# Redesigning a minibinder against a DUF4890 domain protein

The target is a DUF4890 domain-containing protein from Bacteroidota: MKNTIILALFILFTAAIPAKAQNKKLNAEQKTELKQRFEDYRARLNLNPIQATEVRAIDSAYLMGLAELKKSSSGKFAKLKKFKGISADRDKKMKGVLNDTQYKQYLEFKEEMKQELKEMNQKQ

The starting binder: DDDDDDDIEEIIEYLKELLKDAIEEVEELMEEEKELKRSGASDEALAEVEAQLADAKMIIKELKFELAEAAA

The two are predicted to dock like this:
């Protein structure tokens, strides 16, 4: 079993990423809390199978966009600006797949996690 | 051996590089804001720098979220 629940949100590189991709700065307790938060979010979002397939495609396109950005020879500021556009494009595509309630939950979860990560970073 | 994490590892390292760059951009904008205040710059110039600073801080938060998502 490859943690399909968690891996569906991390999209496409699920089984290939053991300890190194898990960011060694996080201790085991913090990783467990992070996984629980993403699992709770996925349950609240409650995607149907068609939406889940479309979300995986959106996340695949997002990762391809990051890979293209990495290959570019753009300068530091230009890369940040392009990253902002790639991230905004992901949100726009999600809006097209999710209903209004789901899209609000998607945005709220992102904001909630940004605050939680700030607090985790301070308590290390 | 590497255990097939080459593509994800490369993306994670790139996100960390972008995060470093975004943090440097915030520091540069904060210094610019201080210099504009010291030199008596117009309200419009200060508002532009503050808008750029808010934007860069938003990018930092997004990058931290993406790194956490990759770790979970």
């Amino acid at each position: 079993m490859k943690n399909t629940i968690i891996l569906a949100l991390f999209i496409l590189f699920t089984a290939a990423i053991p300890a190194k991709a898990q960011n060694k700065k996080l201790n085991a307790e913090q990783k467990t809390e992070l996984k629980q938060r993403f699992e709770d979010y996925r349950a609240r979002l409650n995607l149907n199978p068609i939406q889940a397939t479309e979300v995986r495609a959106i996340d695949s396109a997002y990762l391809m966009g990051l890979a293209e950005l990495k290959k570019s020879s753009s300068g530091k500021f230009a890369k940040l600006k392009k990253f902002k556009g790639i991230s905004a494009d992901r949100d726009k595509k999600m809006k097209g797949v999710l209903n209004d309630t789901q899209y609000k939950q998607y945005l709220e979860f992102k904001e909630e996690m940004k605050q939680e990560l700030k607090e985790m970073n301070q308590k290390q | 051996d590497d255990d097939d994490d080459d593509d994800i590892e490369e993306i994670i390292e790139y996100l960390k590089e972008l995060l470093k760059d975004a943090i440097e951009e915030v520091e540069e904008l904060m210094e610019e804001e201080k210099e504009l205040k010291r030199s008596g710059a117009s309200d419009e110039a200060l508002a532009e720098v503050e808008a750029q600073l808010a934007d860069a801080k938003m990018i930092i938060k997004e990058l931290k979220f993406e790194l956490a998502e990759a770790a979970a």

All structures here are predictions, and every verdict on binding rests on computed interface scores, not experiments.

1. Lys16→Glu, in the binder's first helix, makes the modelled interaction far weaker. The lysine has no consistent target contact, yet the variant cannot be docked reliably. The contacts do not explain this, and the starting design remains the current lead.

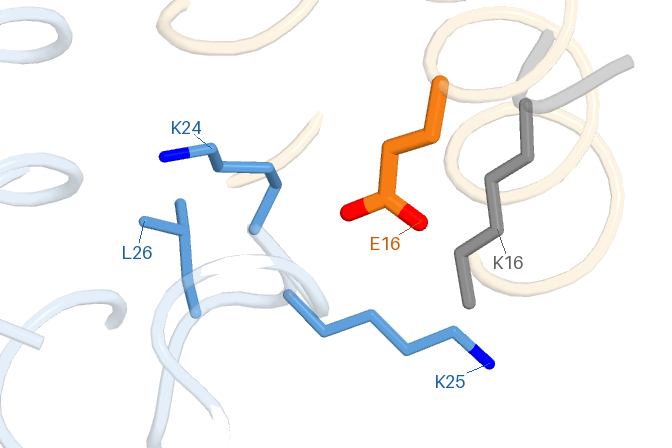
Lys16→Glu with target Lys24, Lys25 and Leu26; in close-ups the old side chain is gray, the new one orange and the target blue. Only one of the repeated predictions is pictured each time, with dashes for its possible hydrogen bonds; only those that persist from model to model count as bonds in the text.

2. Lys61→Arg with Ala68→Gly, both in the second helix, is far inferior by the score. The original residues rest against target Lys114 and Leu117 respectively, while the variant has no dependable placement. Glycine removes a methyl group and tends to loosen helices, but either change could be responsible.

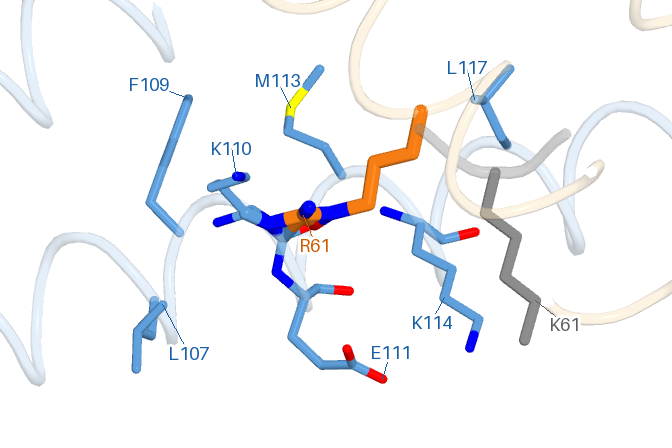
Lys61→Arg with target Lys110, Met113, Lys114 and Leu117.

3. Lys64→Tyr, in the second helix, leaves the score essentially level and is not kept. The lysine only grazes target Leu117 and Asn121, whereas the ring lies against Phe13, Thr14 and Leu117. As the binder repositions, its Lys61 reaches target Lys118 but its Ala68 leaves Leu117, so gains and losses may cancel.

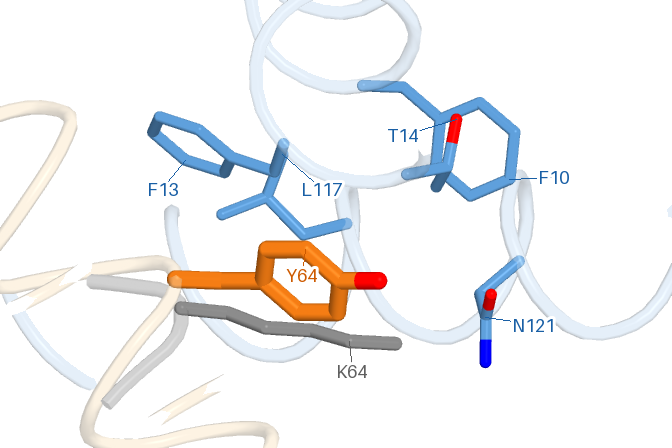
Lys64→Tyr with target Phe13, Thr14, Leu117 and Asn121.

4. With Tyr14→Pro and Glu69→Thr, one in each helix, the modelled interaction weakens greatly. Tyr14 normally covers target Leu69 and Lys70, and Glu69 touches target Phe38 and pairs with Arg90. No trustworthy complex emerges, plausibly because proline disrupts the helix, threonine cannot form the salt bridge, or both.

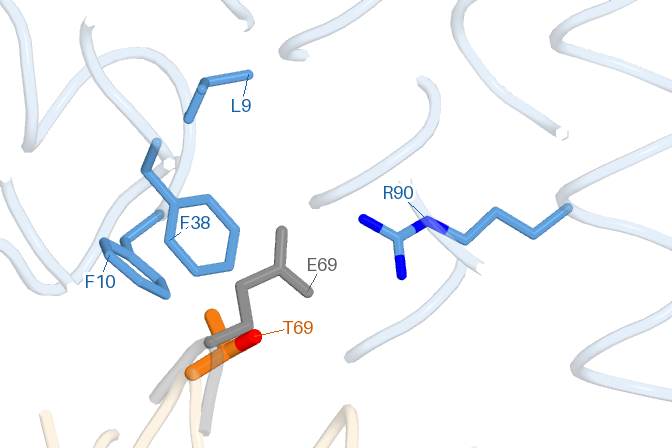
Glu69→Thr overlaid on the earlier design's pose, with target Phe38 and Arg90.

5. Ala72→Glu, at the binder's C-terminus, is much inferior by the score. The alanine sits against target Leu34 and Phe38, and with glutamate the binding mode becomes uncertain. That greasy patch is probably a poor home for a carboxylate.

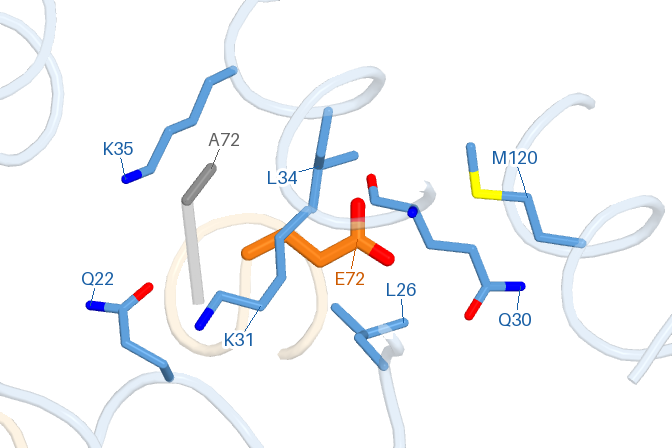
Ala72→Glu overlaid on the earlier design's pose, with target Lys31, Leu34 and Lys35.

6. Lys64→Arg strengthens the modelled interaction and gives a new current lead. A glancing contact becomes real packing against target Asn121, and the binder settles differently. Arginine's longer reach and flat, polar tip may suit this edge of the site.

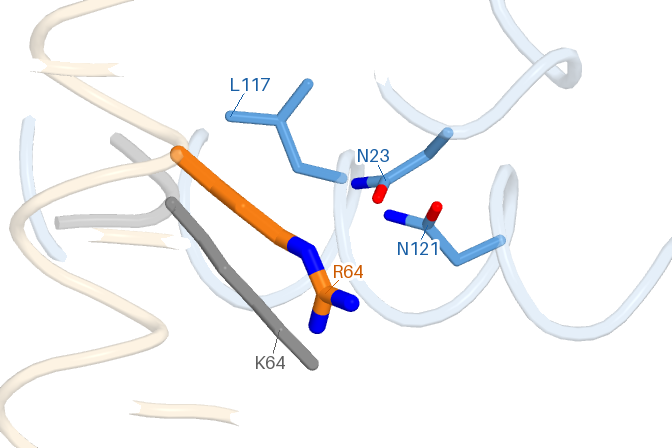
Lys64→Arg with target Leu117 and Asn121.

7. Glu13→Tyr in the first helix and Glu62→Asp in the second are together far inferior by the score. Position 13 makes no lasting contact either way. Asp62 keeps target Phe83 and Lys114 but loses the hydrogen bond to Ser87 and the salt bridge to Lys110, while binder Leu18 slips off target Leu80. The shorter acid is the likelier cause, though it is not tested alone.

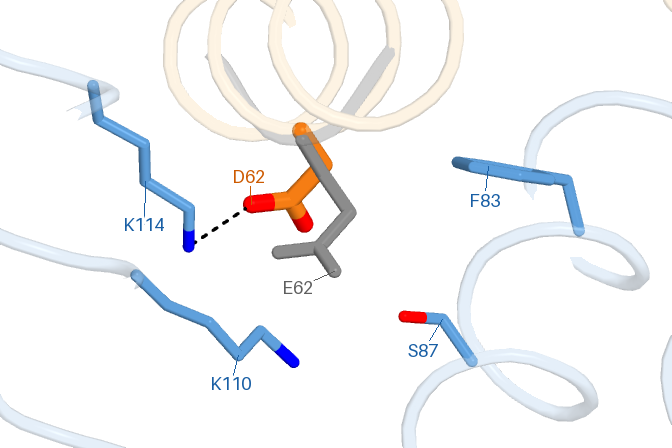
Glu62→Asp with target Phe83, Ser87, Lys110 and Lys114.

8. Ala72→Val is superior by the score and is carried forward. In the current lead the terminal alanine reaches only target Phe38; valine, with some repositioning of the binder, also meets Leu34 and Lys35. A modestly larger hydrocarbon seems to fill this patch better.

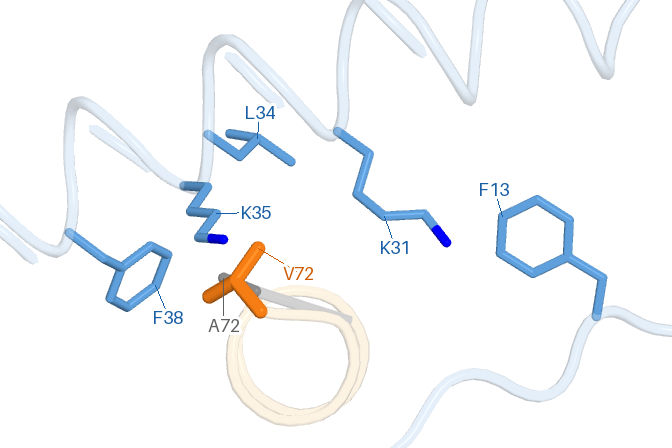
Ala72→Val with target Leu34, Lys35 and Phe38.

9. Val72→Trp leaves the modelled interaction much weaker. Valine's fit against target Leu34, Lys35 and Phe38 gives way to an unreliable docking. The indole is presumably too bulky here, and valine stays.

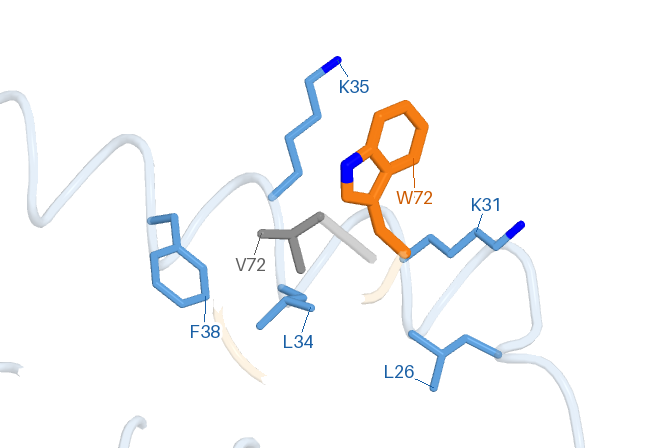
Val72→Trp with target Lys31, Leu34, Lys35 and Phe38.

10. Ile23→His in the first helix and Lys61→Asp in the second make the modelled interaction stronger, and both enter the current lead. Position 23 stays clear of the target. Asp61 retains the contact with target Lys114 and adds a salt bridge to Lys118, while binder Asp55 gains packing against target Lys84. An acid beside two lysines makes electrostatic sense, although His23 may also contribute.

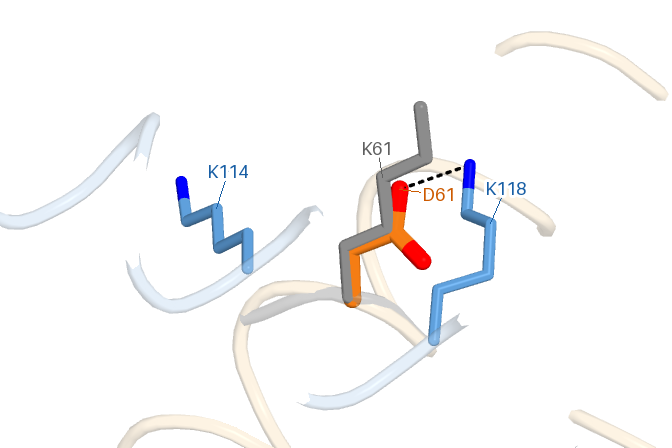
Lys61→Asp with target Lys114 and Lys118.

11. Ile59→Lys with Arg64→Ile, both in the second helix, proves far inferior by the score. Ile59 nestles among target Leu80, Phe83 and Lys84, and Arg64 meets Asn121; the variant finds no convincing placement. Burying a positive charge at 59 is the obvious suspect, but the pair cannot be separated.

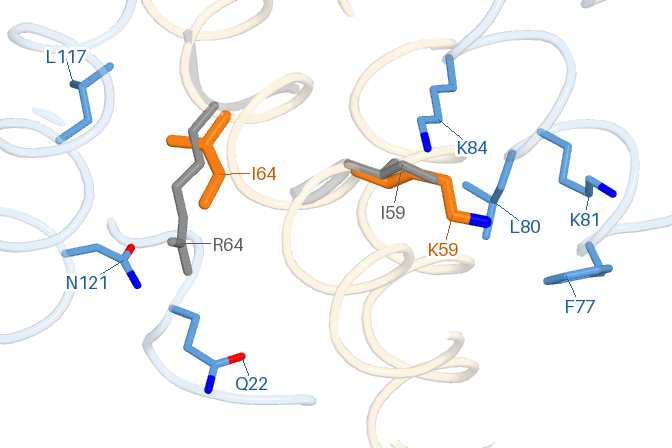
Ile59→Lys and Arg64→Ile overlaid on the earlier design's pose, with target Leu80, Lys84, Leu117 and Asn121.

12. The modelled interaction weakens with Glu9→Arg and Tyr14→Ser, both in the first helix. Neither residue at 9 holds a target contact. Ser14 hydrogen-bonds to the backbone of target Leu66 and still touches Lys70, but gives up Leu69. Binder Ile11 and Leu18 gain contacts, while Glu25 loses target Phe77, and Asp55 and Ile59 lose packing on Lys84. A small hydroxyl probably cannot replace the ring's surface.

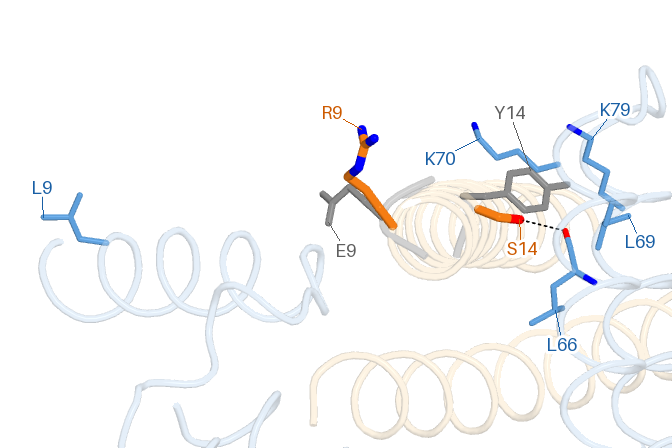
Tyr14→Ser and Glu9→Arg with target Leu9, Leu66, Leu69 and Lys70.

13. Ala22→Val in the first helix plus Ala71→Leu at the end of the second is inferior by the score. Val22 still meets target Leu80, position 71 merely brushes Leu26 instead of Leu7 and Ala8, and binder Ile11 loses target Ala67. The added bulk buys little, and valine's poorer helix propensity may cost something.

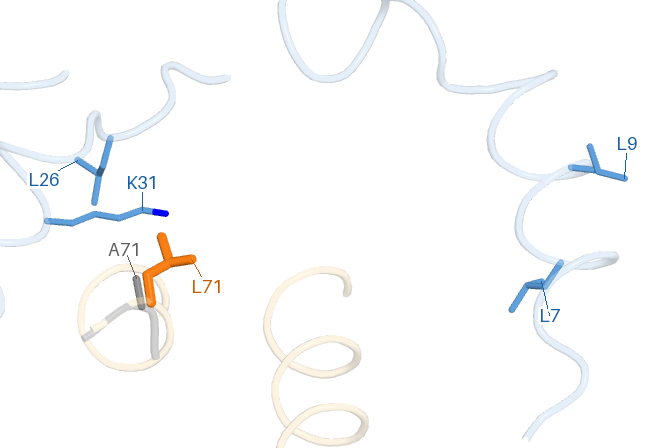
Ala71→Leu with target Leu7, Leu9, Leu26 and Lys31.

14. Leu19→Ile and Ala22→Pro, in the first helix, sharply weaken the modelled interaction. Position 19 remains out of steady contact and Pro22 still touches target Leu80, but binder Glu28 loses its salt bridge to target Lys76. That loss alone seems too small an explanation; a mid-helix proline may distort the scaffold.

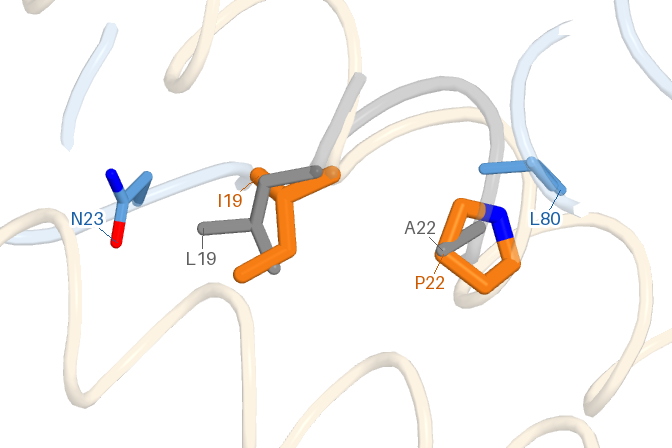
Ala22→Pro and Leu19→Ile with target Asn23 and Leu80.

15. Glu27→Leu, in the first helix, makes no appreciable difference to the score. Although the binder moves, neither side chain engages the target consistently. The current lead keeps its glutamate.

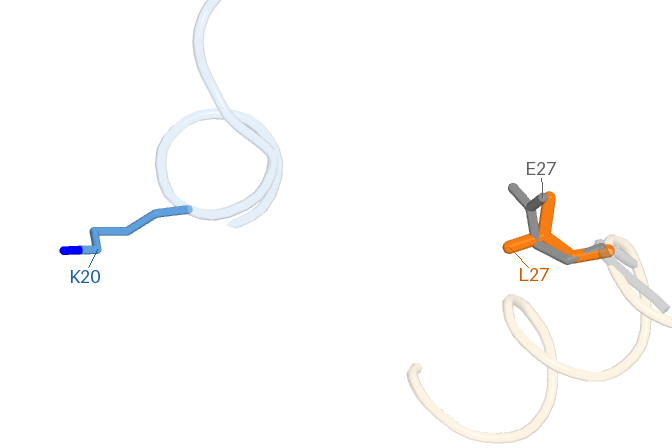
Glu27→Leu with target Lys20.

16. After Arg64→Met the modelled interaction is about as strong as before, so arginine stays. The binder shifts, and methionine only skims target Leu117 and Asn121. Since losing the closer Asn121 contact costs so little, neither it nor the positive charge appears essential.

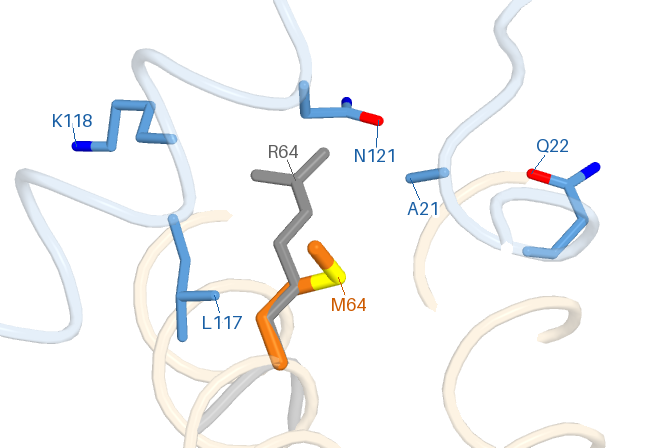
Arg64→Met with target Leu117, Lys118 and Asn121.

17. Ala71→Val with Val72→Leu, at the C-terminus, ties with the current lead by the score and is not adopted. Leu72 adds target Lys31 to valine's three partners, but position 71 loses its faint contacts and binder Ile11 leaves target Ala67. Leucine appears to fit, with no net benefit in this pairing.

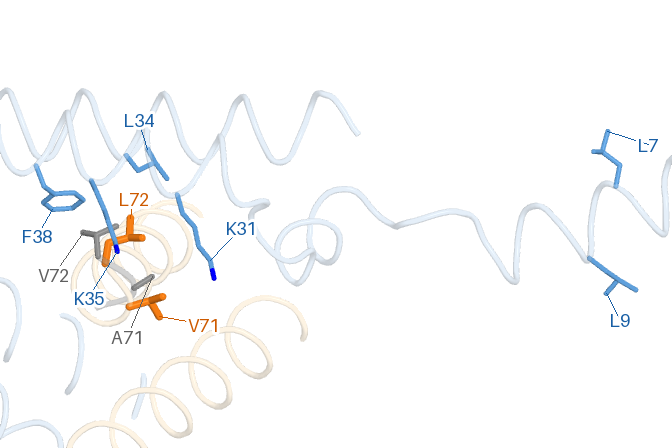
Val72→Leu and Ala71→Val with target Lys31, Leu34, Lys35 and Phe38.

18. Tyr14→Phe with Glu66→Asp, one in each helix, is superior by the score and becomes the current lead. Phe14 keeps target Leu69 and Lys70 and adds Lys79, while Asp66 preserves the hydrogen bond to Tyr62 and the salt bridge to Arg90. In the adjusted pose, binder Glu25 gains target Leu80, and Glu28 trades its Lys76 salt bridge for contact with Phe77. Either change might allow closer seating; neither is tested alone.

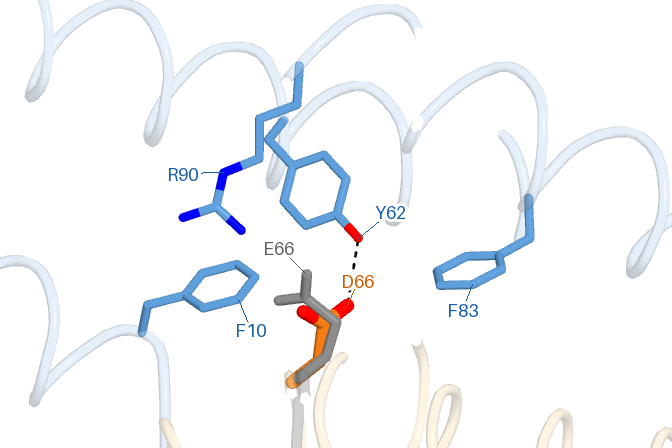
Glu66→Asp with target Tyr62, Phe83 and Arg90.

The best design carries Tyr14→Phe, Ile23→His, Lys61→Asp, Lys64→Arg, Glu66→Asp and Ala72→Val. It is far superior to the start by the score, and its interface is confidently predicted.

Its sequence: DDDDDDDIEEIIEFLKELLKDAHEEVEELMEEEKELKRSGASDEALAEVEAQLADAKMIIDELRFDLAEAAV

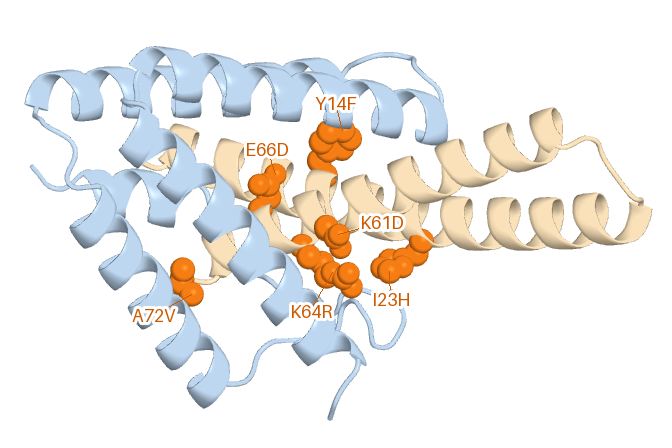
The final complex, with the target pale blue, the binder pale orange and side chains that differ from the start as orange spheres.

For this target, the predictions favor hydrophobic packing flanked by acids. Binder Leu18, Ala22, Ile59 and Leu63 cover the patch around target Leu80 and Phe83, and binder Phe65, never varied, lies among target Phe38, Phe109 and Met113. Position 14 does best with an aromatic ring against target Leu69 and Lys70. Position 72 prefers a medium aliphatic side chain, such as valine, against target Leu34 and Phe38. Position 64 is more forgiving, with arginine preferred to lysine.

The binder's acids answer a basic surface: Glu24 pairs with target Lys76, Asp55 with Lys84, Glu62 with Lys110 and Lys114, and Asp66 and Glu69 with Arg90. Glutamate's reach appears to matter at 62, whereas aspartate suffices at 66. Aspartate also looks suitable at 61, though its Lys118 salt bridge is absent from the final model.

The predictions argue against glutamate or tryptophan at 72 and, for unclear reasons, glutamate at 16. Less directly, because the evidence comes from paired changes, they discourage helical prolines, glycine at 68, lysine at 59 and removing the acid at 69.